The target is an unannotated protein from an Actinomycetota bacterium, and the sequence used here may be just one domain of it. The binder is a nanobody (VHH).

Target sequence: MRFGCDGRDAATIYFDLHQRTLRHELYFLPAPEDQARKAELAIWVLQRNHDLYGTRFSMGPEGDIYLTGRLALEHLTVGELDRIIGVLYEVVERWFGAAVKIAYGPRT

Starting nanobody: QVQLQESGGGLVQAGGSLRLSCVASGRGLRMPVVVWFRQAPGKERKFVAAIKIGFTTYAESVKGRFTISRDNAKNTVHLQMNSLKPEDTAVYYCHSVLSGPNRNYWGKGTQVTVSS

Predicted structure:
Amino acid sequence: MRFGCDGRDAATIYFDLHQRTLRHELYFLPAPEDQARKAELAIWVLQRNHDLYGTRFSMGPEGDIYLTGRLALEHLTVGELDRIIGVLYEVVERWFGAAVKIAYGPRT
Amino acid sequence: QVQLQESGGGLVQAGGSLRLSCVASGRGLRMPVVVWFRQAPGKERKFVAAIKIGFTTYAESVKGRFTISRDNAKNTVHLQMNSLKPEDTAVYYCHSVLSGPNRNYWGKGTQVTVSS
């Protein structure tokens, strides 16, 4: 079962209810067309994941970047949902600009 | 059919302004992220501006002159282009994922021509 939580400016955070977990998903950035850039972006988001807490960058089958994670249902509270939503917005605020520059910016 | 459509291009003198729009065709479709690109003849498609939530970012060549914004009521993203220069001449494309199908789409492009 999937339901959306609409945020600011058309940003929808999806929650997928599974048997024992709640999965969150936020679309982050379209894949660049250039394969070298796609690879560079993939490495960069993996490096960001090293220090992320409560969510991680994921790459979909076509190379688009998402923020995803899972929470055990036995730990689910309104406070935990609020924390997840807050972390997702904080990651976007901190990293969206840098990710765009890697994906689409001028080459060095 | 689901599409992204750009509009607002045209011919303008250097120093002038244009306002581009990007609209998703289809009921209930949302554009959680929109990226504008431009392509001059014989050149690679280049990044111009992006918007996600309330966060925006710009290519250095357009920073301070172009403003990207979102009108959620009309499900539309705009690119306001001020102080236009001949080097801004290009076909401008919007690129987004559409909610629901969760697939990315390109618009067909709108021509912007800036004369000296």

The site spans a helical surface that includes target Tyr89, Val92, Phe96, Val100 and Tyr104, strands carrying Tyr14, Leu26, Tyr27 and Phe28, and loops bearing Asp6, Asp9 and Glu33. Numbering runs sequentially along each chain, with no antibody scheme.

Every structure here, and every gain, loss or tie, is computed rather than measured. Each step makes one or more substitutions in the nanobody and compares the result with the running best, initially the starting design.

Q: In CDR1, Arg30 forms a salt bridge with target Asp6 and touches Ala10, while Val33 rests on target Tyr27, Pro30 and Phe96. Is the variant with p.Arg30His and p.Val33Met predicted to bind more strongly than the running best?

A: No, far more weakly, and no reliable pose emerges. Histidine may be unable to keep the salt bridge, or methionine may crowd its neighbours; the step cannot separate the two.

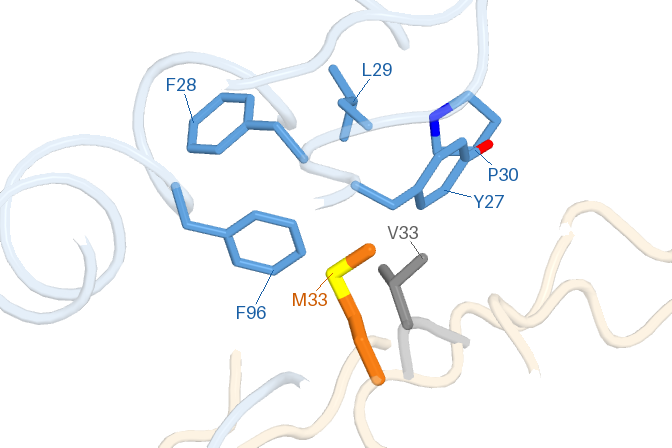
The p.Val33Met substitution near target Tyr27, Pro30 and Phe96, with the old side chain in gray, the new one in orange and target residues in blue. These views use one predicted model apiece and draw its polar contacts as dashes; some don't hold up in repeat predictions, and the text doesn't count them.

Q: Gly100 in CDR3 just brushes target Tyr14. Which better describes the p.Gly100Leu variant in the prediction: a stronger binder than the running best, or a weaker one?

A: A stronger binder, so Leu100 carries forward. It makes no consistent target contact at this stage, and nanobody Arg70 loses touch with target Ala10. The contacts don't explain the gain, though replacing glycine might steady the loop.

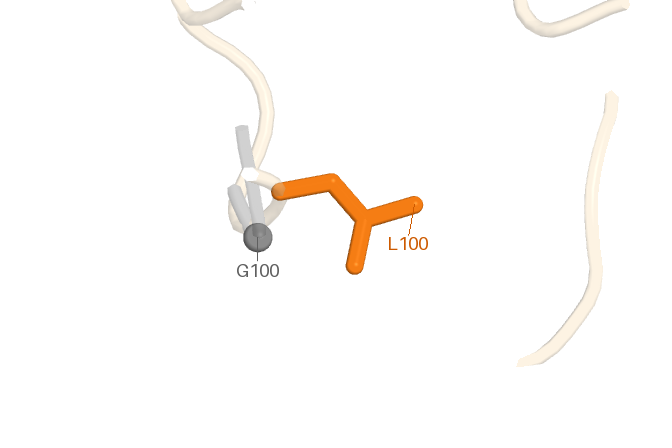
The p.Gly100Leu substitution, with no target residue near enough to draw.

Q: In CDR2, Ala50 sits against target Phe96 and Val100, and Ile53 against target Ala11, Tyr89 and Val92. Do p.Ala50Trp and p.Ile53His together hurt or help predicted binding?

A: They hurt badly, leaving no dependable model of the complex. Tryptophan adds great bulk and histidine brings polarity to a greasy patch, so either could be responsible.

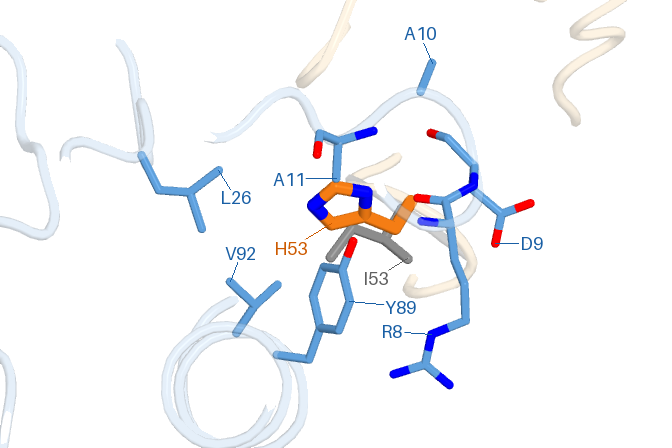
The p.Ile53His substitution, laid onto the earlier design's pose, near target Ala11, Tyr89 and Val92.

Q: Could you check whether p.Ala50Ser, at that same contact with target Phe96 and Val100, is expected to give the target a stronger partner?

A: No, a much weaker one, with no trustworthy pose. Serine adds only a hydroxyl, which suggests that this hydrophobic spot has little tolerance for extra polarity or size.

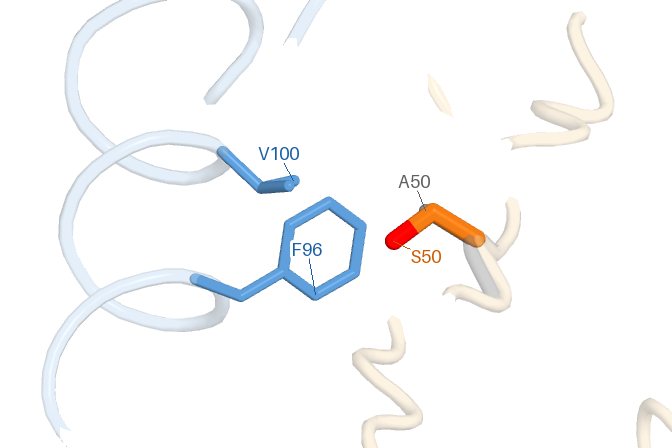
The p.Ala50Ser substitution, laid onto the earlier design's pose, beside target Phe96 and Val100.

Q: Ile53 nestles among target Ala11, Tyr89 and Val92. Is the p.Ile53Leu variant modelled as a stronger binder than the running best?

A: Yes, stronger, and it becomes the running best. Leucine touches the same residues, while nanobody Asn102 gains a hydrogen bond to target Tyr66. Moving the side chain's branch one carbon outward probably improves the fit while keeping its hydrophobic character.

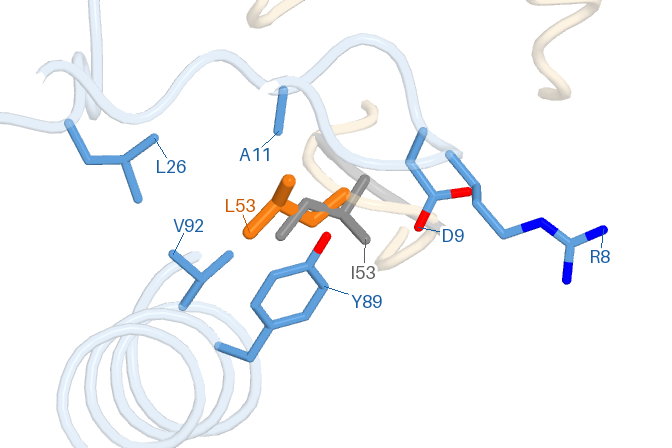
The p.Ile53Leu substitution among target Ala11, Leu26, Tyr89 and Val92.

Q: Leu53 now fills that patch, and its neighbour Gly54 grazes target Asp9. With p.Leu53Tyr and p.Gly54Ile, is the predicted binder stronger or weaker?

A: Far weaker, and it cannot be placed with confidence. Tyrosine may be too large for the patch, or branched isoleucine may strain the loop.

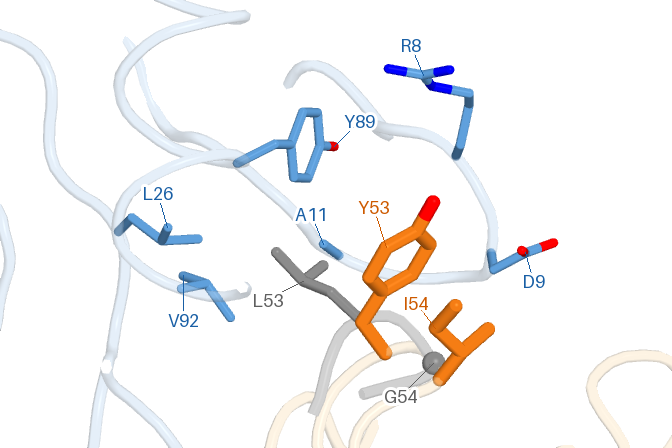
The p.Leu53Tyr and p.Gly54Ile substitutions near target Asp9, Tyr89 and Val92.

Q: Ile51 in CDR2 has only a glancing contact with target Phe96. Does p.Ile51Pro hurt or help in the model?

A: It hurts greatly, and no credible pose remains. So light a contact hardly accounts for that. More likely, proline distorts the backbone that presents the neighbouring CDR2 side chains.

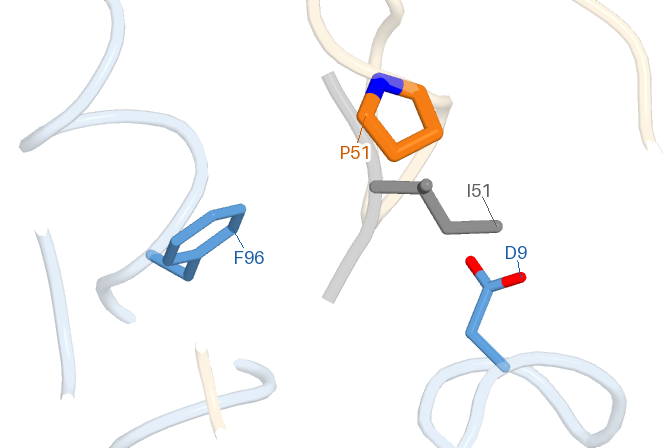
The p.Ile51Pro substitution near target Asp9 and Phe96.

Q: Pro32 in CDR1 leans on target Tyr27. Lys52 in CDR2 hydrogen-bonds to that tyrosine's backbone and lies against target Phe28, Val92 and Phe96. Do p.Pro32Leu and p.Lys52Glu give the target a stronger predicted partner?

A: Yes, a stronger partner, and both carry forward. Leu32 reaches target Thr12 as well as Tyr27, while Glu52 gives up the hydrogen bond but keeps the packing. Nanobody Leu53, Phe55 and Thr57 pick up target Leu26, Tyr89 and Phe96, respectively, while nanobody Ala50 leaves target Val100 and nanobody Arg70 leaves target Asp9. Better overall packing may explain the gain, but neither substitution can be credited alone.

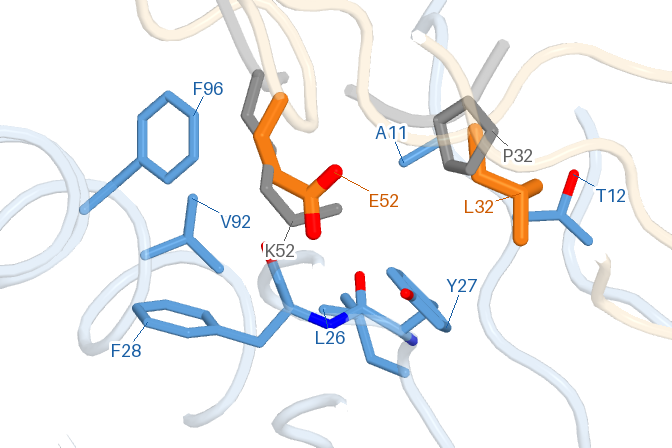
The p.Lys52Glu and p.Pro32Leu substitutions with target Thr12, Tyr27, Phe28, Val92 and Phe96.

Q: Asn104 in CDR3 hydrogen-bonds to target Asp64. Is the p.Asn104Ser variant predicted to bind more strongly than the running best?

A: No, about equally, so it is not kept. Serine merely skims target Pro30, and the bond from nanobody Asn102 to target Tyr66 also disappears. These hydrogen bonds seem to add little, perhaps because water can substitute for them.

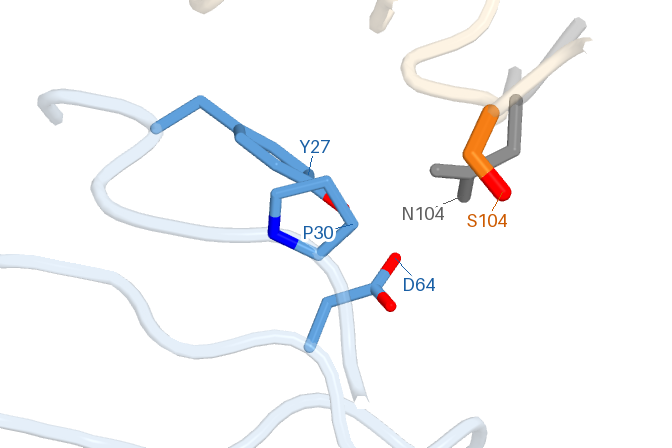
The p.Asn104Ser substitution near target Tyr27, Pro30 and Asp64.

Q: Ile51 still only grazes target Phe96. Which better describes p.Ile51Phe in the calculation: stronger or weaker?

A: Weaker. The ring lightly touches target Asp9 and Phe96, and nanobody Ala50 regains target Val100, so lost contacts are not the explanation. Together with the proline result, this suggests that isoleucine supports the shape of CDR2.

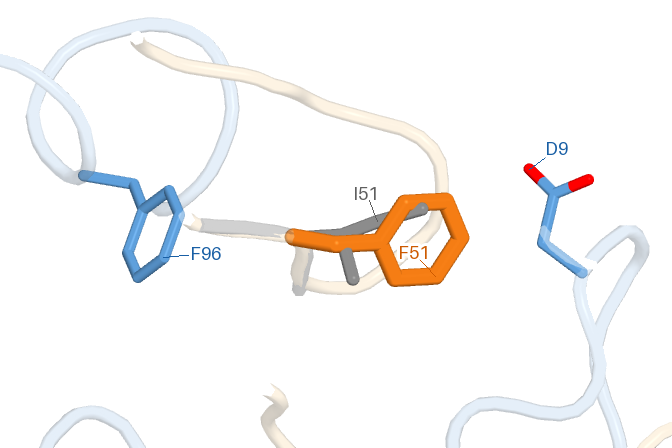
The p.Ile51Phe substitution beside target Asp9 and Phe96.

Q: Arg103 in CDR3 has no lasting contact with the target. Does p.Arg103Lys hurt or help modelled binding?

A: Neither, and the running best stands. Lysine also stays clear of the target and keeps the positive charge, so the interface presumably notices little.

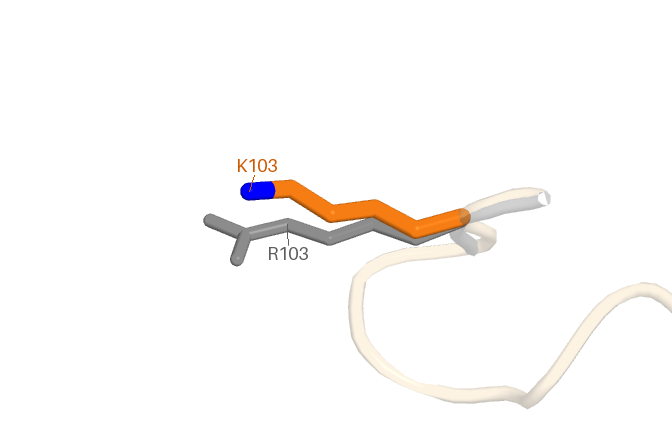
The p.Arg103Lys substitution, with no target residue within drawing range.

Q: Leu53 now packs against target Leu26, Tyr89 and Val92. Is the reversal, p.Leu53Ile, expected to give the target a stronger partner?

A: No, a weaker one. Isoleucine keeps target Tyr89 and Val92 but trades Leu26 for Thr12. Leucine is thus favored in both backgrounds, and since the two are isomers, shape is the likely reason.

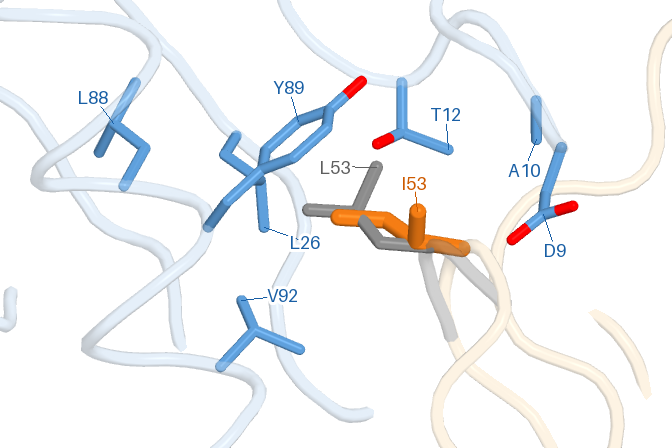
The p.Leu53Ile substitution among target Thr12, Leu26, Tyr89 and Val92.

Q: Gly54 makes no regular target contact in the running best. Is the p.Gly54Glu variant a stronger binder in the prediction?

A: No, roughly equivalent, and glycine stays. Glutamate forms a salt bridge with target Arg8, but nanobody Glu52 loses target Phe28. The changes may cancel, or the bridge may be worth little. Evidently this position can accept a side chain.

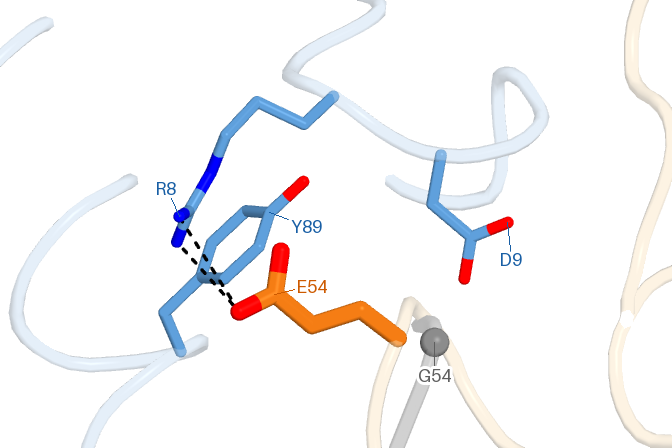
The p.Gly54Glu substitution near target Arg8, Asp9 and Tyr89.

Q: Glu52 lies against target Phe28, Val92 and Phe96, and Leu53 against target Leu26, Tyr89 and Val92. Do p.Glu52Leu and p.Leu53Trp make a stronger or a weaker modelled binder?

A: A much weaker one. Leu52 keeps the same partners, and Trp53 adds target Asp9, Ala11, Ile13 and Leu88. Nanobody Ala50 regains target Val100 and nanobody Asn104 bonds to target Tyr27, but nanobody Thr57 loses target Phe96 and nanobody Asn102 loses target Tyr66. Tryptophan's wider reach may reflect crowding, although Leu52 could share the blame.

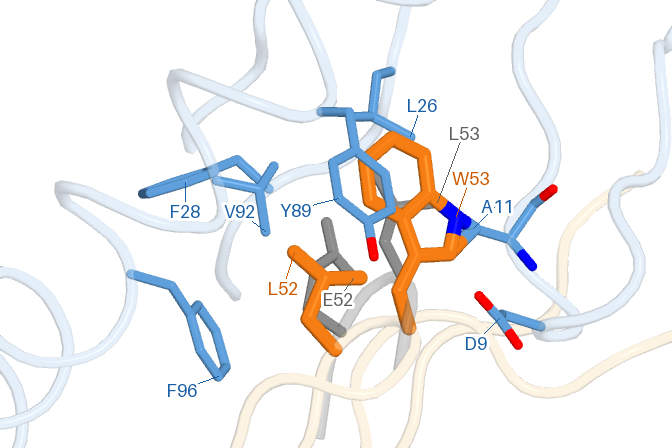
The p.Leu53Trp and p.Glu52Leu substitutions with target Leu26, Phe28, Tyr89, Val92 and Phe96.

Q: At that same contact with target Leu26, Tyr89 and Val92, does p.Leu53Arg hurt or help predicted binding?

A: It hurts severely, with no convincing pose. A long, charged side chain is probably costly to bury in a patch that suits leucine.

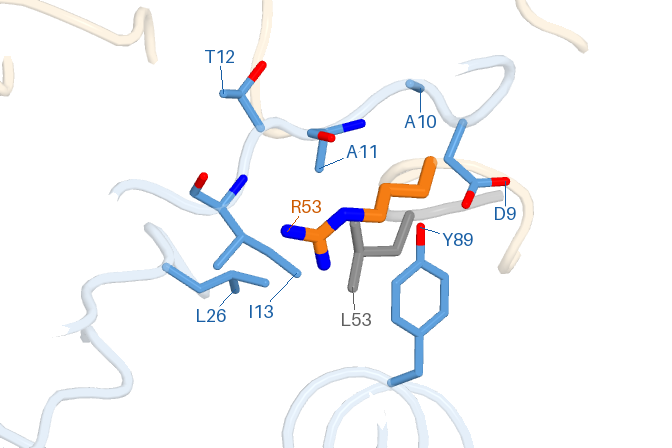
The p.Leu53Arg substitution, laid onto the earlier design's pose, near target Ala11, Leu26 and Tyr89.

Q: Ala50 rests on target Phe96. Could you check whether p.Ala50Phe gives the target a stronger computed partner?

A: No, a far weaker one. The nanobody adopts a different pose, with the new ring against target Val100, Lys101, Tyr104, Gly105 and Pro106. The original arrangement apparently has no room for it. Given the serine result, this position seems to need a side chain that is both small and nonpolar.

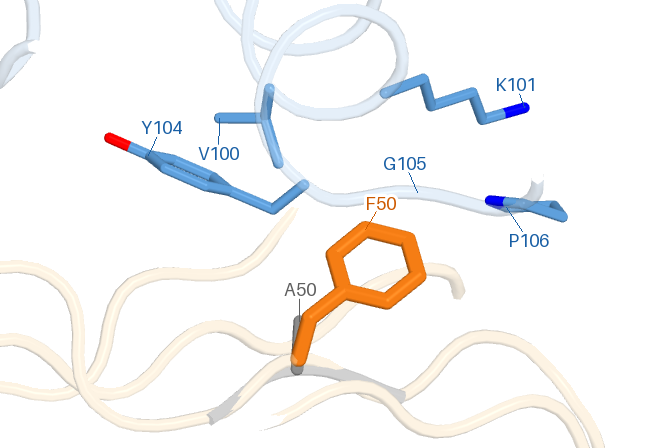
The p.Ala50Phe substitution, with the old binder laid onto the new pose, near target Val100, Tyr104 and Pro106.

Q: Val33 touches target Tyr27, Pro30 and Phe96. Is the p.Val33Pro variant expected to bind more strongly than the running best?

A: No, more weakly. Proline keeps only target Tyr27, and nanobody Lys63 comes close to the like charge of target Lys101. Lost packing is the likely cause, perhaps compounded by repulsion.

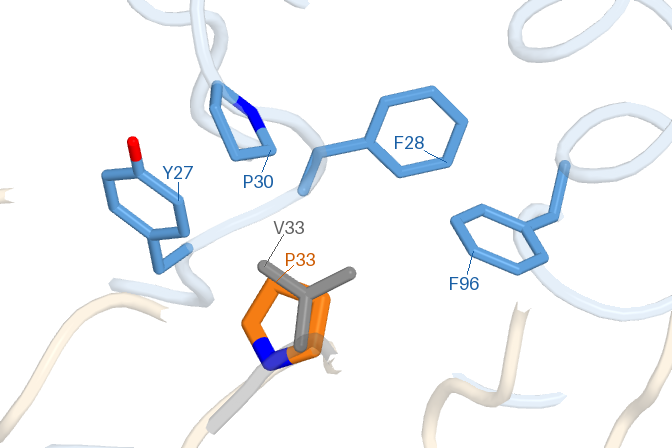
The p.Val33Pro substitution beside target Tyr27, Pro30 and Phe96.

Q: Ser99 in CDR3 hydrogen-bonds to target Tyr14. Which better describes the predicted p.Ser99Gly binder: stronger or weaker?

A: Neither; it is about equivalent, and serine stays. Glycine makes no persistent contact, so this hydrogen bond also appears dispensable.

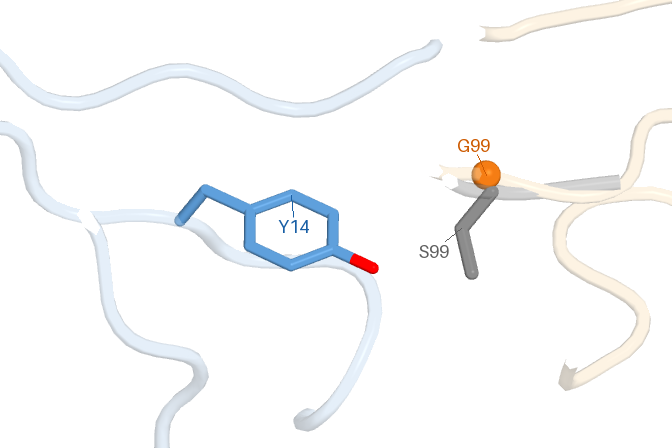
The p.Ser99Gly substitution next to target Tyr14.

Q: Val35 in CDR1 packs against target Tyr104. Does p.Val35Gly hurt or help computed binding?

A: It hurts a great deal. Glycine loses the contact, and the salt bridge from nanobody Arg45 to target Glu33 goes too. Removing valine probably leaves a gap beside the tyrosine ring and may loosen the nanobody's own structure.

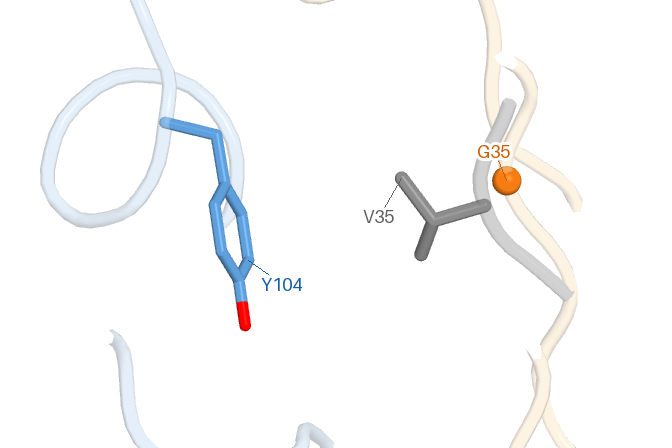
The p.Val35Gly substitution next to target Tyr104.

The best design overall carries p.Pro32Leu, p.Lys52Glu, p.Ile53Leu and p.Gly100Leu. It is predicted to bind far better than the start, with a confidently modelled interface in which Leu100 now rests on target Tyr14.

Final nanobody: QVQLQESGGGLVQAGGSLRLSCVASGRGLRMLVVVWFRQAPGKERKFVAAIELGFTTYAESVKGRFTISRDNAKNTVHLQMNSLKPEDTAVYYCHSVLSLPNRNYWGKGTQVTVSS

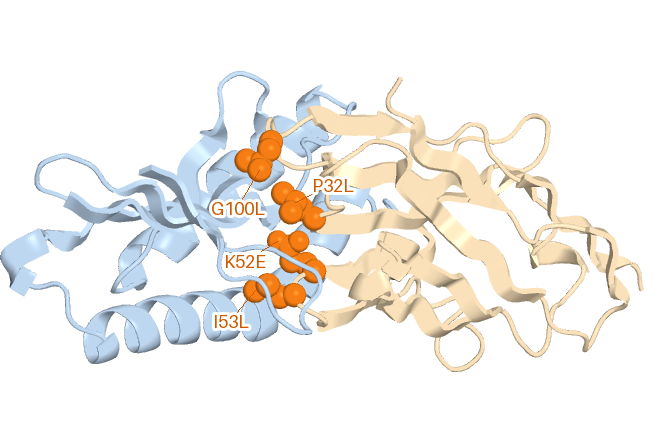
The whole final complex, with the target in pale blue, the binder in pale orange and the side chains that differ from the start as orange spheres.

For this target, the predictions favor closely fitted hydrophobic packing. On the nanobody, that means a small, nonpolar Ala50 against target Phe96, and Leu53 against target Leu26, Tyr89 and Val92. They favor Val33 across target Tyr27, Pro30 and Phe96, Val35 against target Tyr104, and Ile51 as a probable support for CDR2. Nanobody Leu32 and Glu52 are favored as a pair, and Leu100 over glycine.

Nanobody Phe37, Phe47 and Phe55 also cover the target's helical surface, while nanobody Arg30 and Arg45 form salt bridges to target Asp6 and Glu33, though none was tested alone. The hydrogen bonds from nanobody Ser99, Asn102 and Asn104 look optional, and a new salt bridge from position 54 brings no net gain.

In the binder, the predictions argue against bulk or polarity at 50, arginine and probably large rings at 53, proline at 33 or 51, phenylalanine at 51, and glycine at 35.